The binder covers a mostly helical patch on the ANTAR domain-containing protein of Streptomyces umbrinus. Alanines and leucines give this surface a hydrophobic character, while threonines, glutamines and a lysine offer polar partners, and a loop adds exposed backbone.

Target sequence: MPSREAQQLRRAMKSRPTIDMARGILMTACSCNPDDAWELLVAVSQNSNTKLHEVAEAVVATTTRQEPMPKKFQQHLATALAAGRRD

The starting design is a 70-residue minibinder: PSAKERMAEKVKALIRRALRRLPRGERRKRRRLRKAMRQVEAVERDEESSEEEAVVQLLLIAANVKAIAA

Here is the predicted structure of the unmutated complex.
């Protein structure tokens, strides 16, 4: 039977277009490369204990529906950006 | 001025430039840009969010403005 990791991978593959869109939005918003955008999404997902595709959907909604990101995601994104910020 | 204030002014300037460049007849895009301006103004008035949270929101609004104008 498939492992938990394999099942999570299958779900991520079904969510790929949304995750890719969220990465593009973050690349634009934060002026970062695709790997940095991925790490931001992962950090928010891990720190908010929320599935990656749900975080990505929230990011995409800021553009497609002009809706603010939930406060907890804003907090974790701000923390992740500050951790990577340099002079 | 604070980082929030500086970012808000940058995003407003971005929105104004996008509105000036928008072709005649682009009613939906114009409406979305005006909503983005209202979102910036709402962030400016919000005293419950931290400065860092406000900057994140402004960055996301700016990304949306760039997507509308593209």
């Amino acid at each position: 039977m498939p492992s938990r990791e394999a099942q999570q991978l299958r779900r991520a593959m079904k969510s790929r277009p949304t995750i890719d869109m969220a990465r593009g939005i973050l690349m634009t918003a934060c002026s970062c490369n695709p790997d940095d955008a991925w790490e931001l999404l992962v950090a928010v997902s891990q720190n908010s204990n929320t599935k990656l595709h749900e975080v990505a959907e929230a990011v995409v909604a800021t553009t497609t529906r002009q809706e603010p990101m939930p406060k907890k995601f804003q907090q974790h994104l701000a923390t992740a950006l500050a951790a990577g910020r340099r002079d | 001025p604070s980082a929030k204030e500086r970012m808000a002014e940058k995003v407003k300037a971005l929105i104004r430039r996008a509105l000036r460049r928008l072709p005649r007849g682009e009613r939906r895009k114009r409406r979305r840009l005006r909503k983005a301006m209202r979102q910036v103004e709402a962030v400016e008035r919000d005293e419950e969010s931290s400065e860092e949270e406000a900057v994140v929101q402004l960055l996301l609004i700016a990304a949306n403005v760039k997507a509308i104008a593209a």

Nothing here is measured in a lab: every structure and outcome is a computational prediction. Each step makes replacements in the parent, the best binder so far, and only an improvement is carried forward.

## Step 1: K35Q and E52L

Problem: Do K35Q and E52L improve predicted binding?

Solution: No, they make it far worse. In the parent, K35 on helix 2 rests against target Q66, and E52 on helix 3 grazes target A78. The variant has no reliable placement, and either replacement could be responsible.

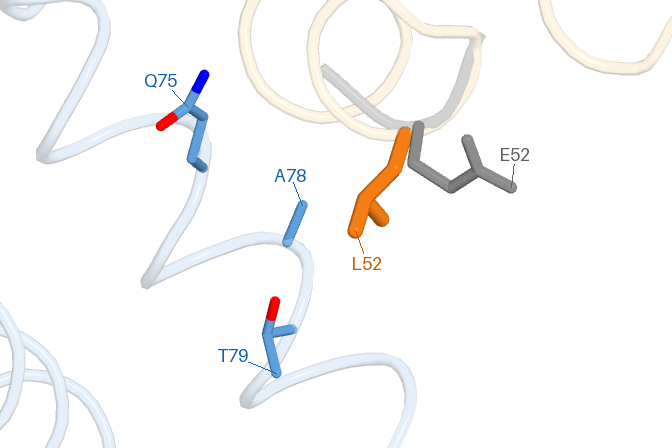
E52L is overlaid on the parent's pose near target Q75, A78 and T79, with the old side chain gray, the new one orange and target residues blue. Throughout, dashed lines are the polar contacts of just the one model drawn; only those that persist from model to model count as bonds in the text.

## Step 2: E52F and N64R

Problem: With E52F and N64R as the only differences, would binding stay the same?

Solution: No, it is predicted to fall sharply. Helix 3's N64 sits against target T63 in the parent. Both new side chains are larger and may crowd the interface, though the variant's pose is too uncertain to tell.

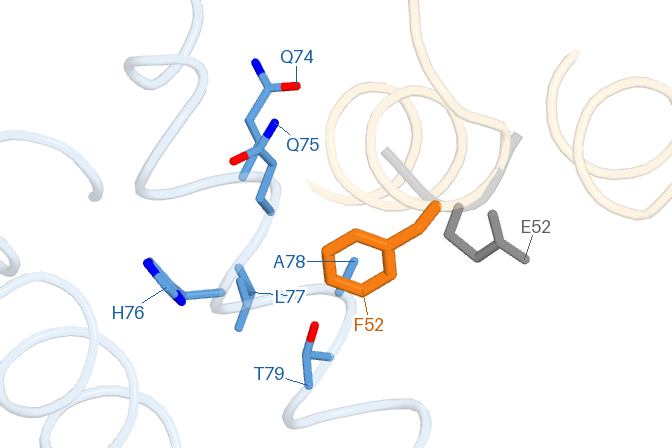
E52F on the parent's pose, beside target Q74 through T79.

## Step 3: R32K and L60M

Problem: Is the R32K, L60M variant predicted to improve on the parent?

Solution: No, it is a setback, with no dependable pose. The parent's R32 hydrogen-bonds to the backbone of target T63 and lies along target Q66, while L60 meets target M69. Lysine keeps the charge but lacks arginine's reach, which may matter, as may the reshaping of position 60.

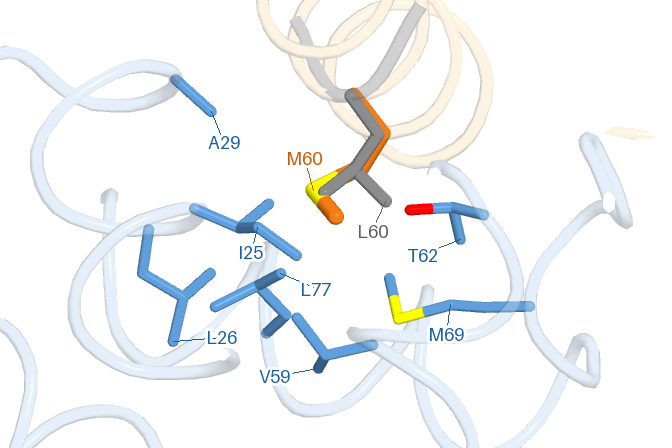
L60M among target I25, L26, T62 and M69.

## Step 4: L59I

Problem: Is complex formation favored or disfavored by L59I?

Solution: Strongly disfavored, the prediction says. L59 on helix 3 nestles against target A29, and the variant cannot be placed reliably. Isoleucine is similarly hydrophobic but branches nearer the backbone, suggesting that shape matters here.

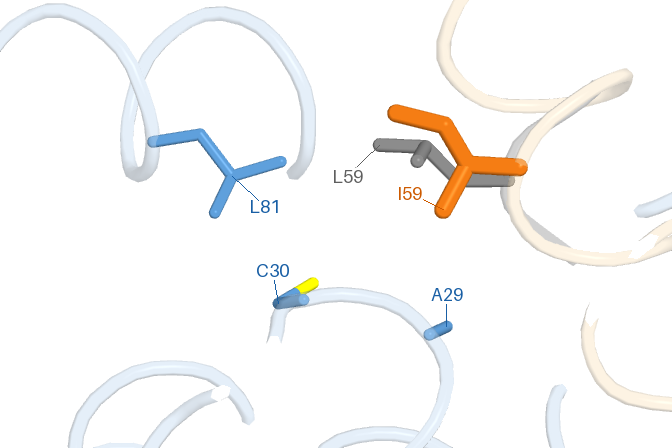
L59I beside target A29, C30 and L81.

## Step 5: L59Y

Problem: Does L59Y improve binding to the target?

Solution: No, predicted binding is much worse. Leucine's contact with target A29 gives way to an uncertain pose, perhaps because a rigid ring with a polar tip fits this hydrophobic spot poorly.

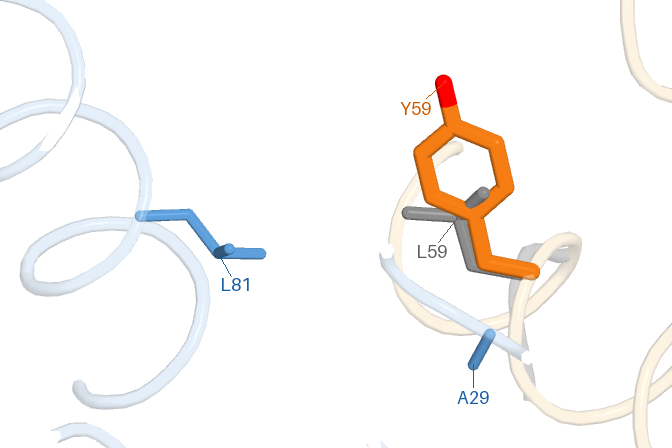
L59Y near target A29 and L81.

## Step 6: Q39A

Problem: If Q39A were the only change, would binding hold steady?

Solution: No, computed binding drops steeply. Q39 on helix 2 hydrogen-bonds to the backbone of target Q66. Alanine's methyl group cannot do that, which may be why no clear pose emerges.

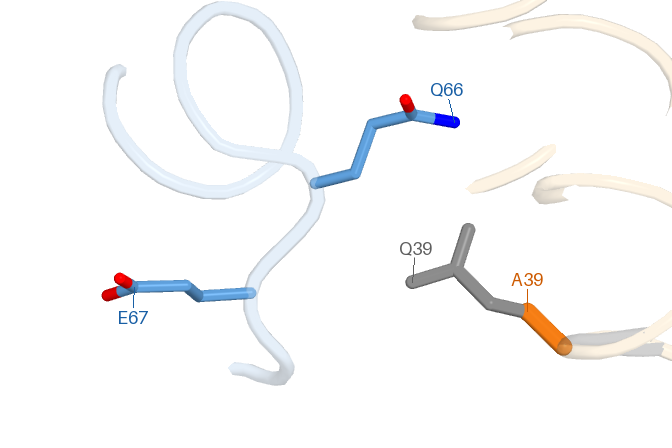
Q39A on the parent's pose, near target Q66 and E67.

## Step 7: A36L

Problem: Is A36L predicted to be an improvement?

Solution: No, it is a large step backward. A36 on helix 2 only brushes target Q66, and with leucine the placement becomes doubtful. There may be little room beside the target's loop.

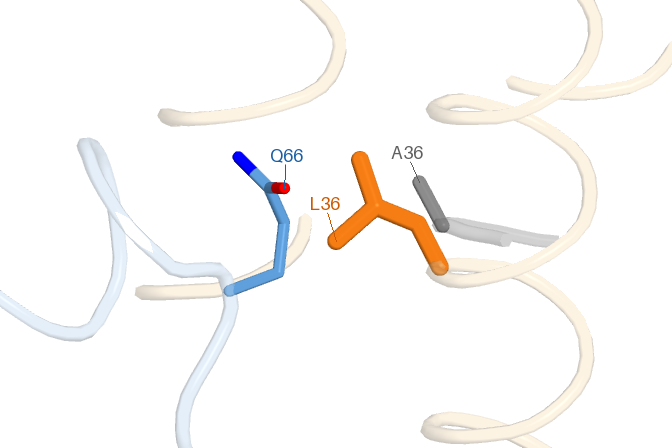
A36L next to target Q66.

## Step 8: Q39E and V56A

Problem: Do Q39E and V56A favor or disfavor the complex?

Solution: They heavily disfavor the modelled complex, leaving its arrangement unresolved. Charged glutamate cannot donate a hydrogen bond to the backbone of target Q66 as glutamine can, and alanine shortens a side chain that touches target L77 and A78. Either could hurt.

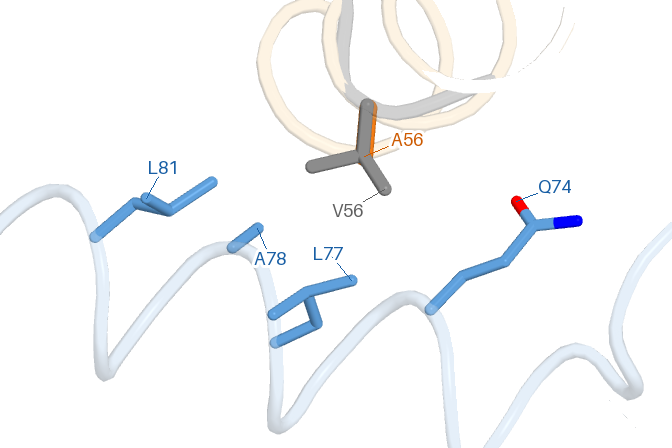
V56A on the parent's pose, facing target L77, A78 and L81.

## Step 9: R32H and S49D

Problem: Do R32H and S49D strengthen predicted binding?

Solution: No, they weaken it greatly. Histidine may fall short of the target T63 backbone that arginine reaches. In a binder loop, S49 hydrogen-bonds to target K71, a plausible partner for aspartate too, but without a trustworthy pose neither effect is clear.

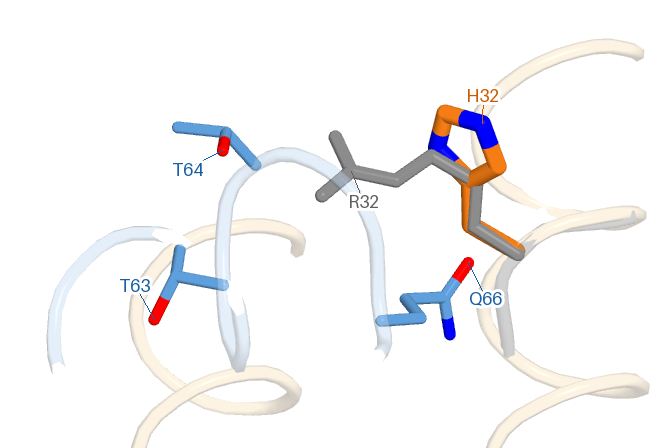
R32H on the parent's pose, near target T63, T64 and Q66.

## Step 10: L59M

Problem: Would binding remain the same with L59M alone?

Solution: No, it is predicted to increase, and this variant becomes the parent. Where leucine touches target A29, methionine also reaches target C30. Its flexible, unbranched chain probably follows a surface that isoleucine and tyrosine fit badly.

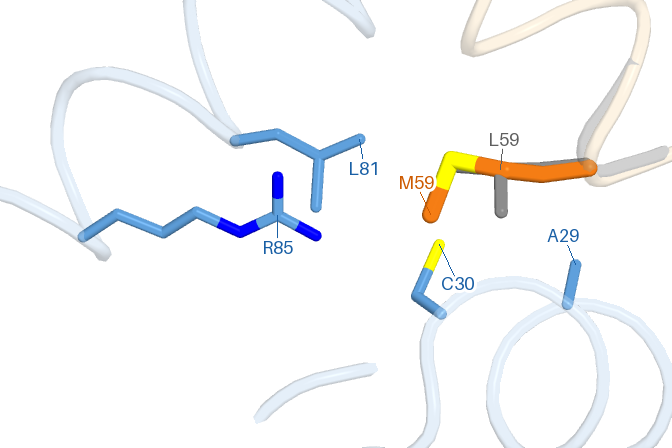
L59M with target A29, C30, L81 and R85.

## Step 11: E5A

Problem: Is E5A expected to improve on the parent?

Solution: No, it does worse. Position 5 on helix 1 has no consistent contact with the target as either residue, so the contacts do not explain the loss.

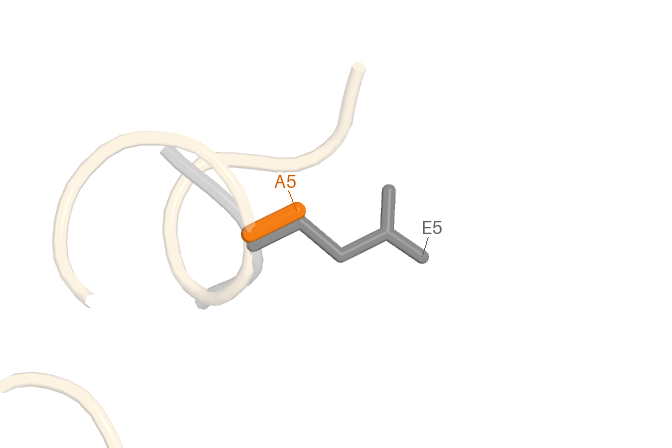
E5A, with no target residue close enough to draw.

## Step 12: Q57S and L60S

Problem: Is complex formation helped or hindered by Q57S and L60S?

Solution: Severely hindered in the prediction. The parent's Q57 touches target P68 and hydrogen-bonds to target Q74, while L60 lies against target T62 and M69. Small, polar serines probably strip packing from helix 3, and no convincing pose remains.

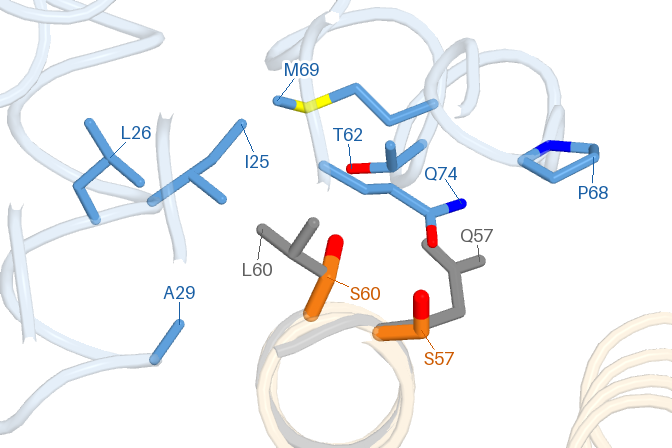
Q57S and L60S on the parent's pose, near target T62, P68, M69 and Q74.

## Step 13: S49T and E53T

Problem: Do S49T and E53T improve predicted binding?

Solution: Yes, and both are carried forward. T49 keeps the hydrogen bond to target K71. T53 touches target Q74 as well as glutamate's partner, target Q75, although binder Q57 loses contact with target P68. Compact threonine may sit better against the target helix, but neither replacement is tested alone.

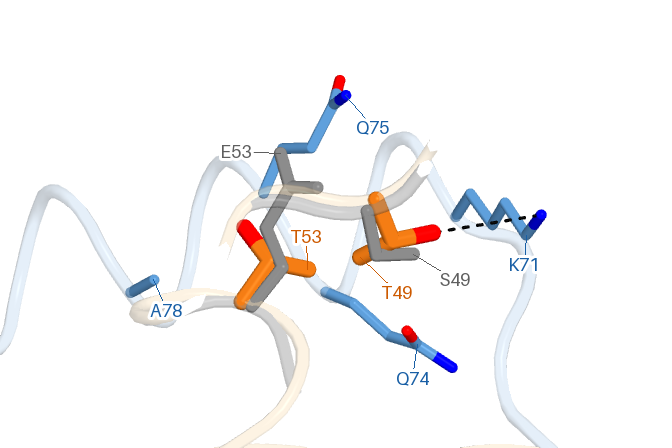
S49T and E53T with target K71, Q74, Q75 and A78.

## Step 14: M59H

Problem: If M59H were the only difference, would binding be unchanged?

Solution: No, modelled binding plunges. Methionine's fit against target A29 and C30 gives way to an unsettled pose. As with tyrosine, a polar ring seems unsuited to this spot.

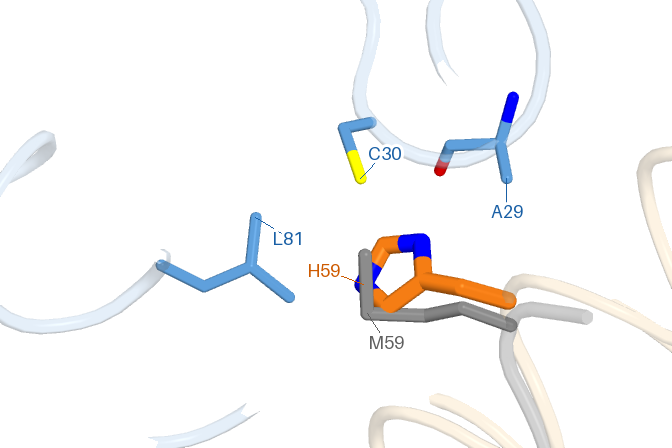
M59H beside target A29, C30 and L81.

## Step 15: T53E and M59L

Problem: Is the T53E, M59L variant predicted to beat the parent?

Solution: No, it falls far behind and lacks a reliable pose. Both positions revert to their starting residues, presumably giving up the added contacts with target Q74 and C30.

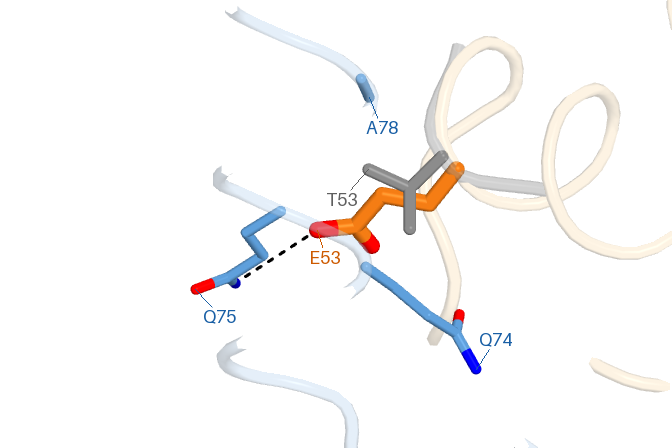
T53E near target Q74, Q75 and A78.

## Step 16: A36P

Problem: Does A36P favor or disfavor complex formation?

Solution: It strongly disfavors the predicted complex. Alanine skims target Q66, whereas the proline variant has no clear placement. Proline probably distorts helix 2, so it and leucine may fail here for different reasons.

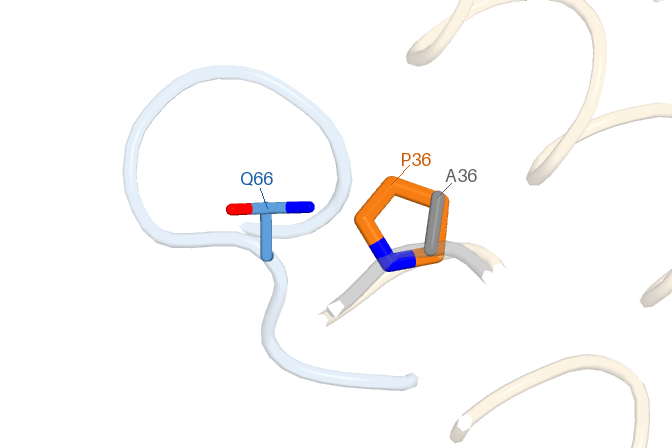
A36P on the parent's pose, beside target Q66.

## Step 17: V43A

Problem: Does V43A improve computed binding?

Solution: Yes, by a wide margin, and it joins the parent. Neither valine nor alanine at this helix 2 position steadily touches the target, so contacts offer no explanation. Alanine's greater preference for helices might help the binder hold its shape.

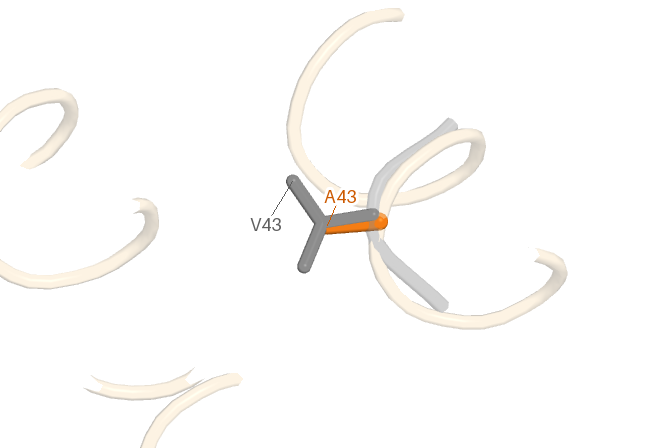
V43A, with no target residue near enough to show.

## Step 18: Q39Y and D46Y

Problem: Would binding stay level with Q39Y and D46Y?

Solution: No, it is expected to decrease greatly. The parent's Q39 hydrogen-bonds to the backbone of target Q66, and its loop residue D46 forms a salt bridge with target K71. Bulky, neutral tyrosines could disrupt either, though the variant's pose is uncertain.

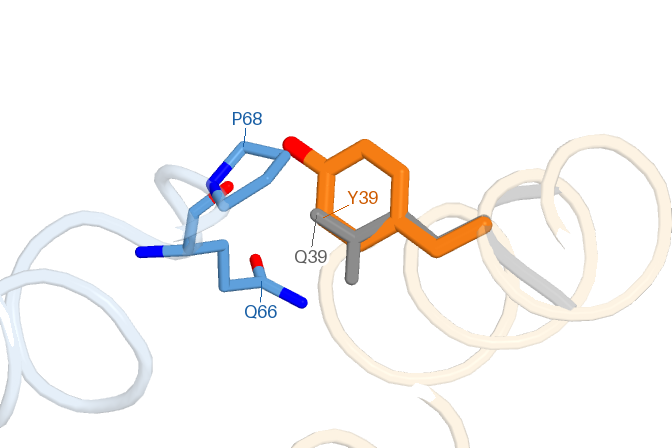
Q39Y on the parent's pose, near target Q66 and P68.

## What the target wants

The best design comes from step 17 and carries V43A, S49T, E53T and L59M. It has a confidently modelled interface and far better predicted binding than the start.

Final sequence: PSAKERMAEKVKALIRRALRRLPRGERRKRRRLRKAMRQVEAAERDEETSEETAVVQLMLIAANVKAIAA

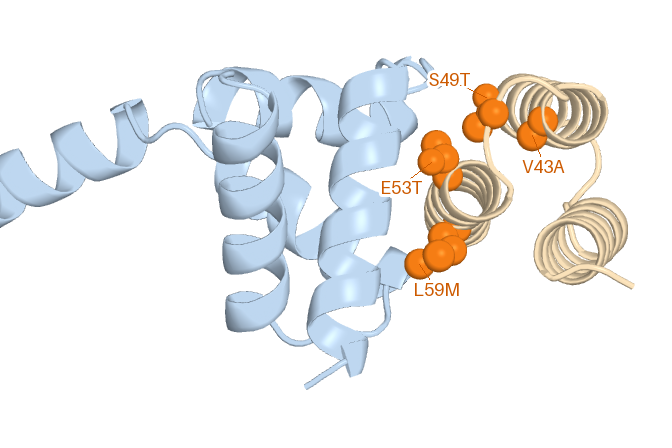
The final complex, with the target pale blue, the binder pale orange and side chains that differ from the start as orange spheres.

On binder helix 3, the predictions favor a hydrophobic face: V56 against target L77 and A78, M59 against target A29 and C30, L60 against target M69, and A63 against target T28 and A29. Position 59 does best with flexible methionine, tolerates leucine, and fares badly with isoleucine, tyrosine or histidine. Neutral polar residues border this face, with T53 and Q57 meeting target Q74, and N64 meeting target T63.

On helix 2, they favor keeping R32 and Q39, which hydrogen-bond to the target's backbone, and K35 alongside target Q66, with alanine at positions 36 and 43. In the following loop, acidic D46 pairs with target K71. Of these polar residues only Q39 is tested alone, so support for the others is less direct.

The predictions argue against leucine or proline at binder position 36, against trading E5 for alanine and, on the evidence of paired replacements, against shrinking the side chains at 56, 57 and 60.